# Redesigning a minibinder for a PTS system fructose IIA component

The target was the PTS system fructose IIA component from Anaerococcus.

Target sequence: MANAVIATSHASLASGVYSAVKMIAGEFENLRIQEFKENDNLDEFDKKLKENYKSLKDYENVIVLADLAGGTPFNRAVMTLGDLPNVRVIAGLNFASLYQALNSCGNLDDSVEEIINIGKESVIQYKNEKEIEDDNFEDGI

Starting binder sequence: GAEDMTPEEAQEIQNRLILELRAARRRVAAEGATPESERRIEDLRRRRLKYFLLFFALREGDTGVFERMYP

Co-folded model of the target and the binder:
Amino acid sequence: MANAVIATSHASLASGVYSAVKMIAGEFENLRIQEFKENDNLDEFDKKLKENYKSLKDYENVIVLADLAGGTPFNRAVMTLGDLPNVRVIAGLNFASLYQALNSCGNLDDSVEEIINIGKESVIQYKNEKEIEDDNFEDGI
Amino acid sequence: GAEDMTPEEAQEIQNRLILELRAARRRVAAEGATPESERRIEDLRRRRLKYFLLFFALREGDTGVFERMYP
């Protein structure tokens, strides 16, 4: 069974990242999006987090994936859901971490490790390895 | 080459590499790291990332830039 995901962010970041995932990989039913917008009430934000968690009752595990560690979405998720044994709260929402989370299954701690790792490892600089080899050879001129 | 692979084949390779990487990390946790185990983990990490990216390149229908990055 896939893990469920609550993607949570300042502004429209979570829905924006998901729109890219959806374009390439299609719809995911195991996802809820929780966005913190300017002037949002914190108590109502917490209430909605709990409602999203409850709506995922058919899944064994829930991964909360936030945009920024220490930001409001992350902090409220930790405070409201973070002590539940079937919940893990992660920061570093991007395309790769969201895609990995939505497709994760099995052991929750293993899943979290893999989500974090691909989220970090996908942040790369383009390098043309073919031209690097050619440039090194050309130094002989 | 990479363009001859289906997205499903790339995903299957990635899934196997994830399992190998998990096993290699567990062995390090139990026995401690060595230069050999560190090289194996790094190789598995790079190969897993390669096939993660290849899956999306294949779904998008153009592997040209991918092939420059992974010749």

Binding was never measured; all structures and outcomes here were computed predictions.

## Step 1: F52Y

In silico, F52Y lowered affinity for the target. The binder's Phe52, in helix 2, had nestled against target Ala96, Tyr99 and Ile118. The variant could not be placed reliably, perhaps because the added hydroxyl was too bulky or polar for this largely nonpolar patch.

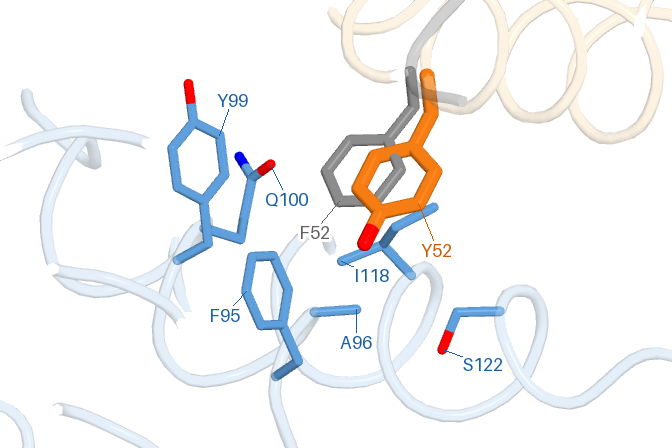
F52Y, with the old side chain gray, the new one orange, and target residues including Ala96, Tyr99 and Ile118 blue. Only one of the repeated predictions is pictured each time, with dashes for its possible hydrogen bonds; the description keeps to bonds found in a majority of the models.

## Step 2: F56Q+R59Y+E60I+R68K

F56Q+R59Y+E60I+R68K likely disfavored complex formation, by a wide predicted margin. Binder Phe56, Arg59 and Glu60 had converged on target Ile24, with Phe56 also reaching Phe95 and Tyr99, while binder Arg68 lay along target Asn128 and Glu129. No dependable complex emerged. Trading an aromatic ring for polar glutamine plausibly cost hydrophobic packing, though any of the changes could have contributed.

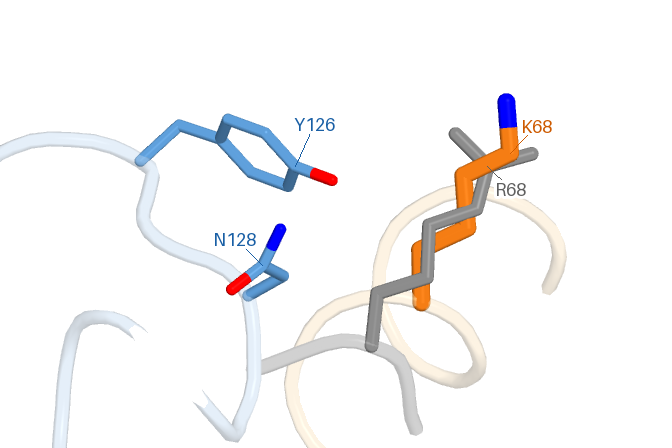
R68K beside target Tyr126 and Asn128.

## Step 3: Q11D+L19R+A30R+E60P

All told, the Q11D+L19R+A30R+E60P variant was predicted to bind far more weakly. In the binder, Gln11 had only grazed target Tyr99, Leu19 and Ala30 had lacked lasting contacts, and Glu60 had leaned on target Ile24. The new binding mode was uncertain. Proline, which lacks a backbone amide hydrogen, may have disrupted helix 2.

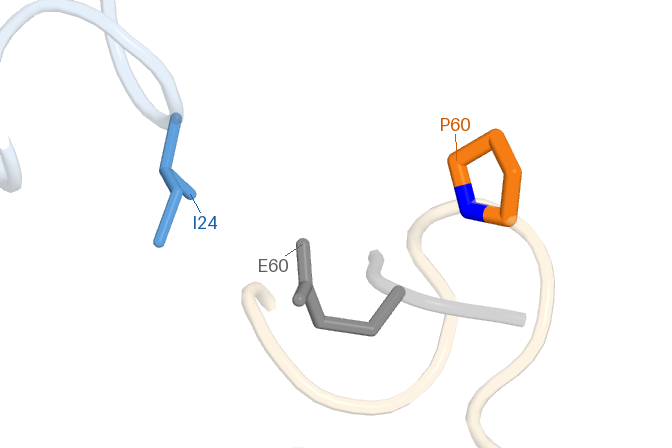
E60P near target Ile24.

## Step 4: G1M+M5V+Q14H+F55Y

Judged against the running best, still the starting design, the G1M+M5V+Q14H+F55Y variant's modelled hold was firmer, and it was carried forward. Binder Tyr55 packed against target Tyr99, which Phe55 had merely brushed, and binder Arg48 gained a hydrogen bond to the backbone of target Glu114. Binder positions 1 and 5 stayed disengaged, and His14 skimmed target Gln100 as Gln14 had. Closer aromatic packing was a plausible cause, but F55Y was not tested alone.

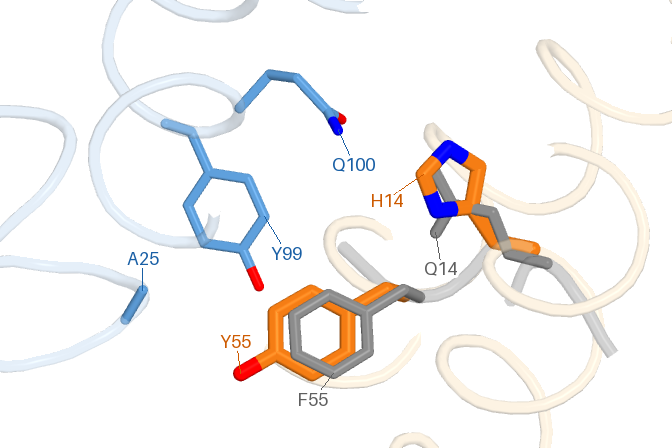
F55Y and Q14H with target Ala25, Tyr99 and Gln100.

## Step 5: I18Q+L19R+L49R+P71A

For the modelled complex, I18Q+L19R+L49R+P71A was strongly affinity-reducing. Binder Ile18 had rested on target Glu114, binder Leu49 on target Glu121, and binder Pro71 on target Glu129 and Lys130. Although arginine at 49 could in principle pair with that glutamate, no convincing arrangement appeared. Lost nonpolar packing may have mattered more.

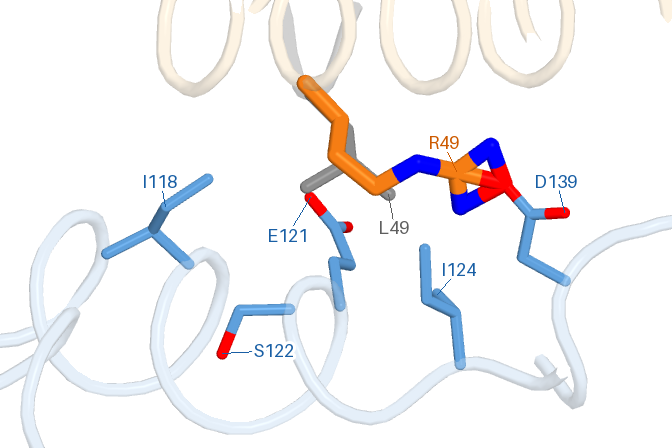
L49R with target residues including Ile118, Glu121 and Ile124.

## Step 6: L49E

In silico, L49E sharply lowered affinity. Leu49, in the binder's helix 2, had lain against target Glu121, and the variant found no trustworthy fit. The new glutamate probably sacrificed hydrophobic contact while bringing like charges together.

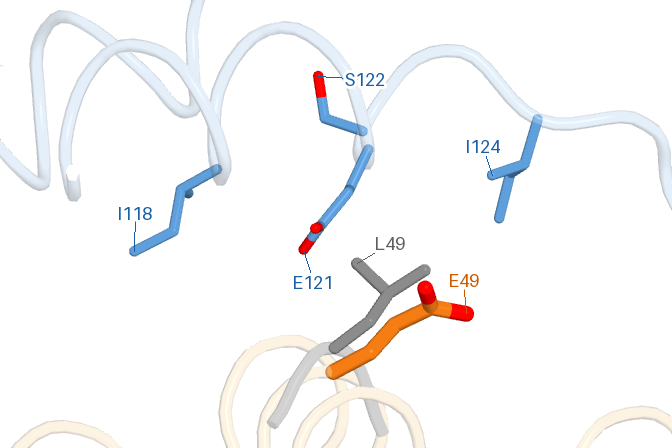
L49E amid target Ile118, Glu121, Ser122 and Ile124.

## Step 7: I18V+L49F+F56I+R59H

I18V+L49F+F56I+R59H was predicted to disfavor complex formation heavily. It reshaped the binder side chains facing target Glu114, Glu121 and the Ile24, Phe95 and Tyr99 cluster, and removed binder Arg59, which had hydrogen-bonded to the target's Ile24 backbone. Without a reliable structure the cause stayed open, but keeping positions 18, 49 and 56 hydrophobic was not enough.

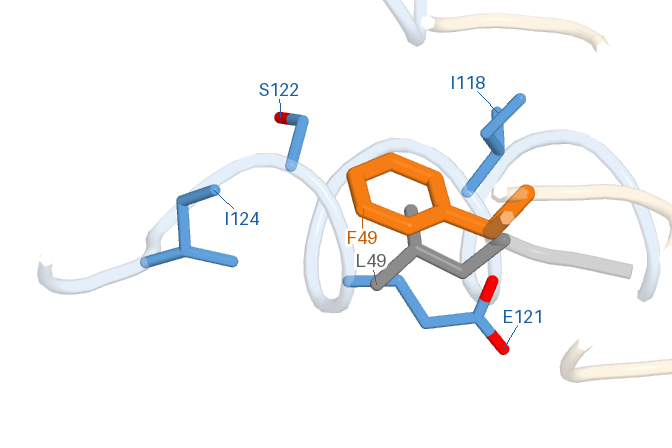
L49F facing target Ile118, Glu121, Ser122 and Ile124.

## Step 8: E60I

All told, the E60I variant was predicted to bind more strongly, and it became the running best. Both Glu60 and Ile60 of the binder touched target Ile24, so the gain presumably came from offering that nonpolar partner a hydrocarbon in place of a charge. The same change had been part of the losing set in step 2, showing how a group can conceal a useful member.

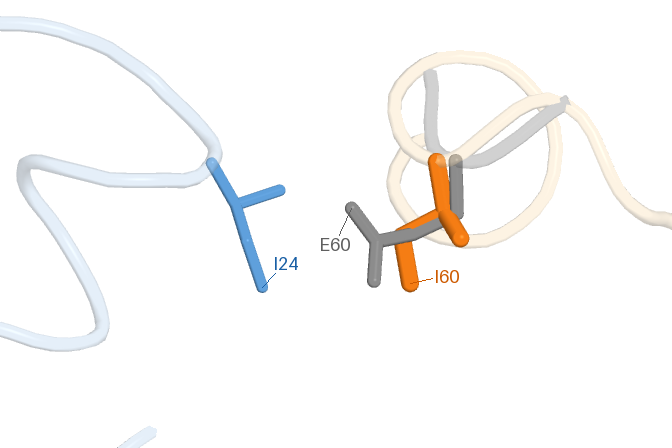
E60I next to target Ile24.

## Step 9: R48H+Y55F+R59V+P71R

Against the running best, the R48H+Y55F+R59V+P71R variant's computed hold was much looser. Binder Arg48 and Arg59 had hydrogen-bonded to target Gln100 and the Ile24 backbone, respectively. Binder Tyr55 had met target Tyr99, and binder Pro71 target Glu129 and Lys130. The variant's placement was unresolved, but histidine may have been too short to replace arginine, and valine's side chain cannot donate a hydrogen bond.

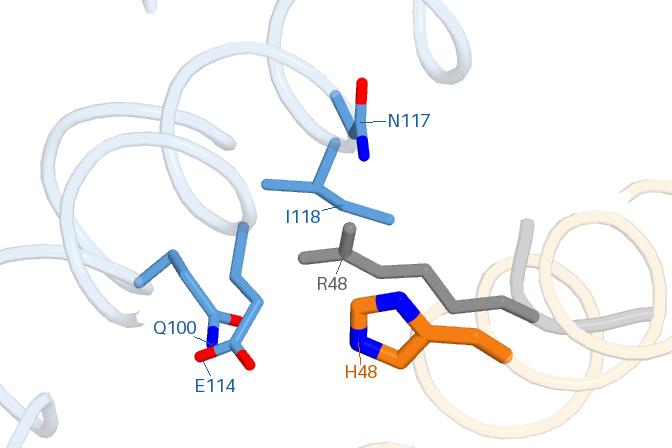
R48H with target Gln100, Glu114, Asn117 and Ile118.

## Step 10: R45H+L49F+R59L+R68A

For the binder in complex, R45H+L49F+R59L+R68A was predicted to be severely affinity-reducing. Yet new contacts formed: binder His45 hydrogen-bonded to target Glu121, and binder Phe49 spread across target Ile118, Glu121, Ser122 and Ile124.

Removing the binder's arginines, however, cost the salt bridge from Arg45 to target Glu121, the hydrogen bond from Arg59 to target Ile24, and Arg68's contacts with target Asn128 and Lys130. Leu59 still touched Ile24, and Ala68 kept a backbone bond to target Glu129. The losses may have outweighed the added packing.

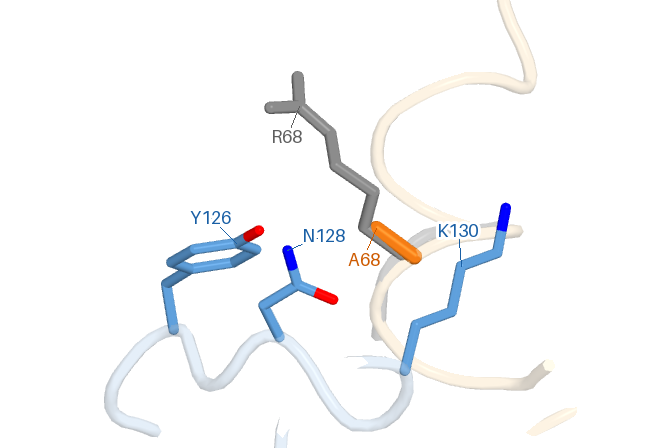
R68A alongside target Tyr126, Asn128 and Lys130.

## Step 11: R25Y

In silico, R25Y lowered affinity. Arg25, in the binder's helix 1, had formed a salt bridge with target Glu113, whereas tyrosine simply lay against it. This suggested that the positive charge was worth more here than surface contact.

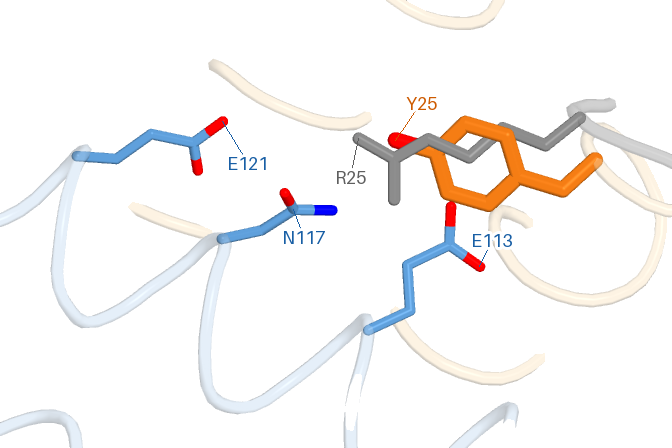
R25Y near target Glu113, Asn117 and Glu121.

## Step 12: R45E+R48Q+L49I+I60P

R45E+R48Q+L49I+I60P likely disfavored complex formation, with a large computed loss. Binder Arg45 and Leu49 had engaged target Glu121, binder Arg48 target Gln100 and Ile118, and binder Ile60 target Ile24. No clear binding mode remained. Charge repulsion at 45 and a helix-breaking proline at 60 were both reasonable suspects.

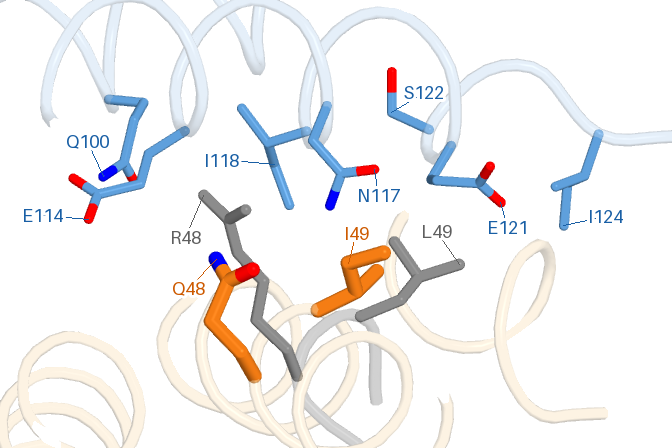
L49I and R48Q with target residues including Gln100, Ile118 and Glu121.

## Step 13: T34S

All told, the T34S variant was predicted to bind about as well as the running best, and it was not kept. Neither threonine nor serine in this binder loop made persistent contact with the target, consistent with a neutral swap.

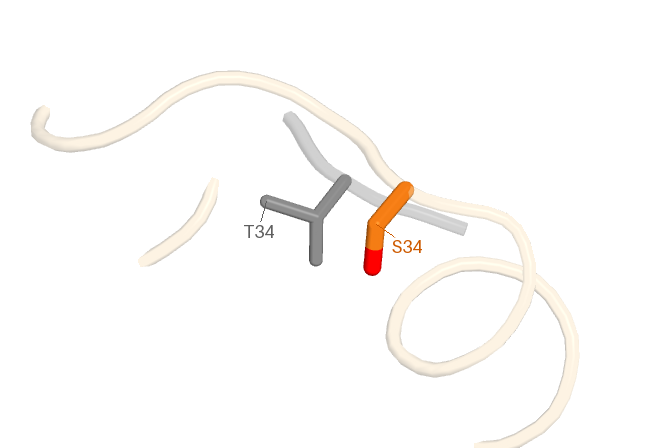
T34S, with no target residue near enough to draw.

## Step 14: R25N+L53M+F56Y+R59E

Compared with the running best, the R25N+L53M+F56Y+R59E variant's expected hold was far looser. The binder gave up the arginines that had bonded to target Glu113 and Ile24, and its ring at 56 acquired a hydroxyl possibly ill-suited to target Ile24, Phe95 and Tyr99. Binder Leu53 had hardly reached target Ile124. The complex was too uncertain to separate these effects.

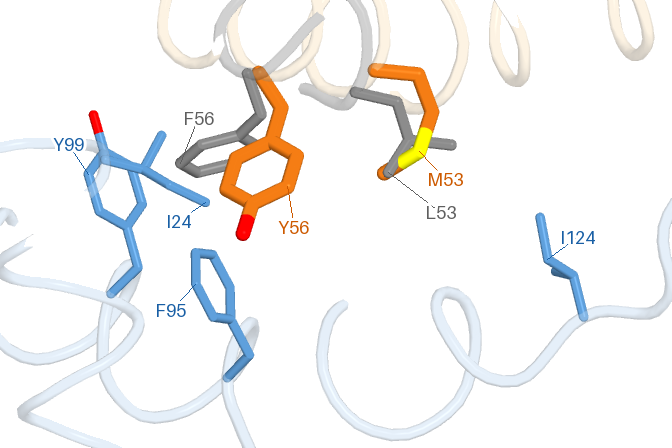
F56Y and L53M, overlaid on the earlier design's pose, with target Ile24, Phe95, Tyr99 and Ile124.

## Step 15: H14D+A24L+D43E+Y70F

For the modelled complex, H14D+A24L+D43E+Y70F was affinity-enhancing, and it became the running best. None of the new residues held a regular target contact, so direct interactions did not explain the gain.

Elsewhere, binder Arg22 gained a hydrogen bond to the backbone of target Cys105, binder Arg68 gained one to target Tyr126, and binder Met69 reached target Ile124, while binder Ile18 left target Glu114. The changes may have subtly reseated the binder.

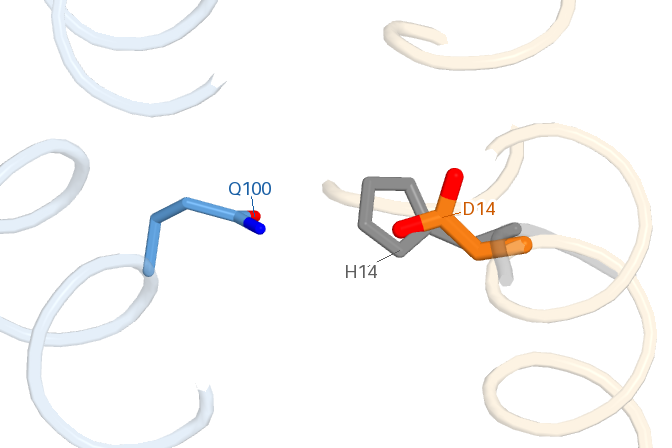
H14D near target Gln100.

## Step 16: M1G+E36A+I60A+F70Y

In silico, M1G+E36A+I60A+F70Y lowered affinity. Of these binder positions only 60 had engaged the target, and alanine lost its contact with Ile24, probably through being too short. Binder Tyr55 and Met69 also parted from target Tyr99 and Ile124, respectively. A new salt bridge from binder Arg25 to target Asp110 apparently did not compensate, although no change was isolated.

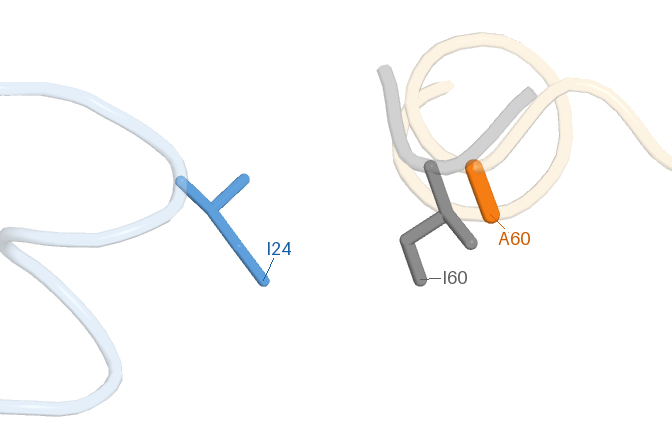
I60A beside target Ile24.

## The final design

The step 15 design was the overall best, predicted to bind far better than the start. Steps 4, 8 and 15 together gave it G1M+M5V+Q14D+A24L+D43E+F55Y+E60I+Y70F.

Final binder sequence: MAEDVTPEEAQEIDNRLILELRALRRRVAAEGATPESERRIEELRRRRLKYFLLYFALRIGDTGVFERMFP

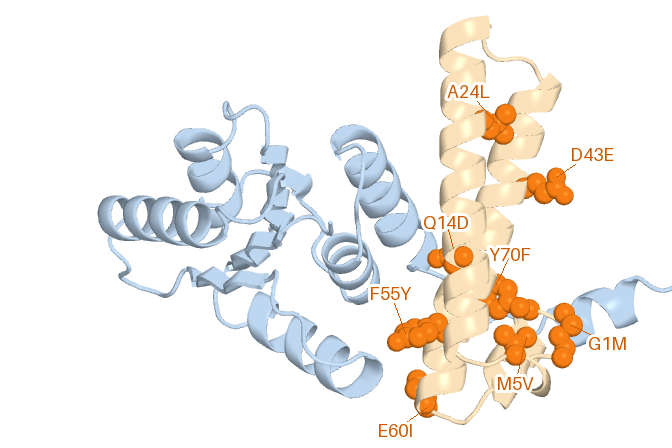
The whole final complex, with the target pale blue, the binder pale orange, and side chains that differ from the start as orange spheres.

## What this target wants from a binder

The predictions favored a largely nonpolar face on the binder's helix 2. Phe52 covered target Ala96, Tyr99 and Ile118, and Phe56 covered target Ile24, Phe95 and Tyr99, supported by binder Leu49, Tyr55 and Ile60. Isoleucine at 60 was the only gain demonstrated by a single change. Farther along, binder Val65 and Met69 rested on target Tyr126.

Around that face, the predictions favored keeping the binder's arginines. In the final model, Arg22 paired with target Glu114, and Arg25 and Arg45 with target Glu113, Arg45 having switched from Glu121. Arg48, Arg59 and Arg68 hydrogen-bonded to target Gln100, the Ile24 backbone and Tyr126, respectively.

Single changes argued against tyrosine at binder positions 25 and 52, and especially against glutamate at 49. With less certainty, because the changes came in groups, the predictions also discouraged proline or alanine at 60 and replacing Phe56 or the other interface arginines at 45, 48, 59 and 68.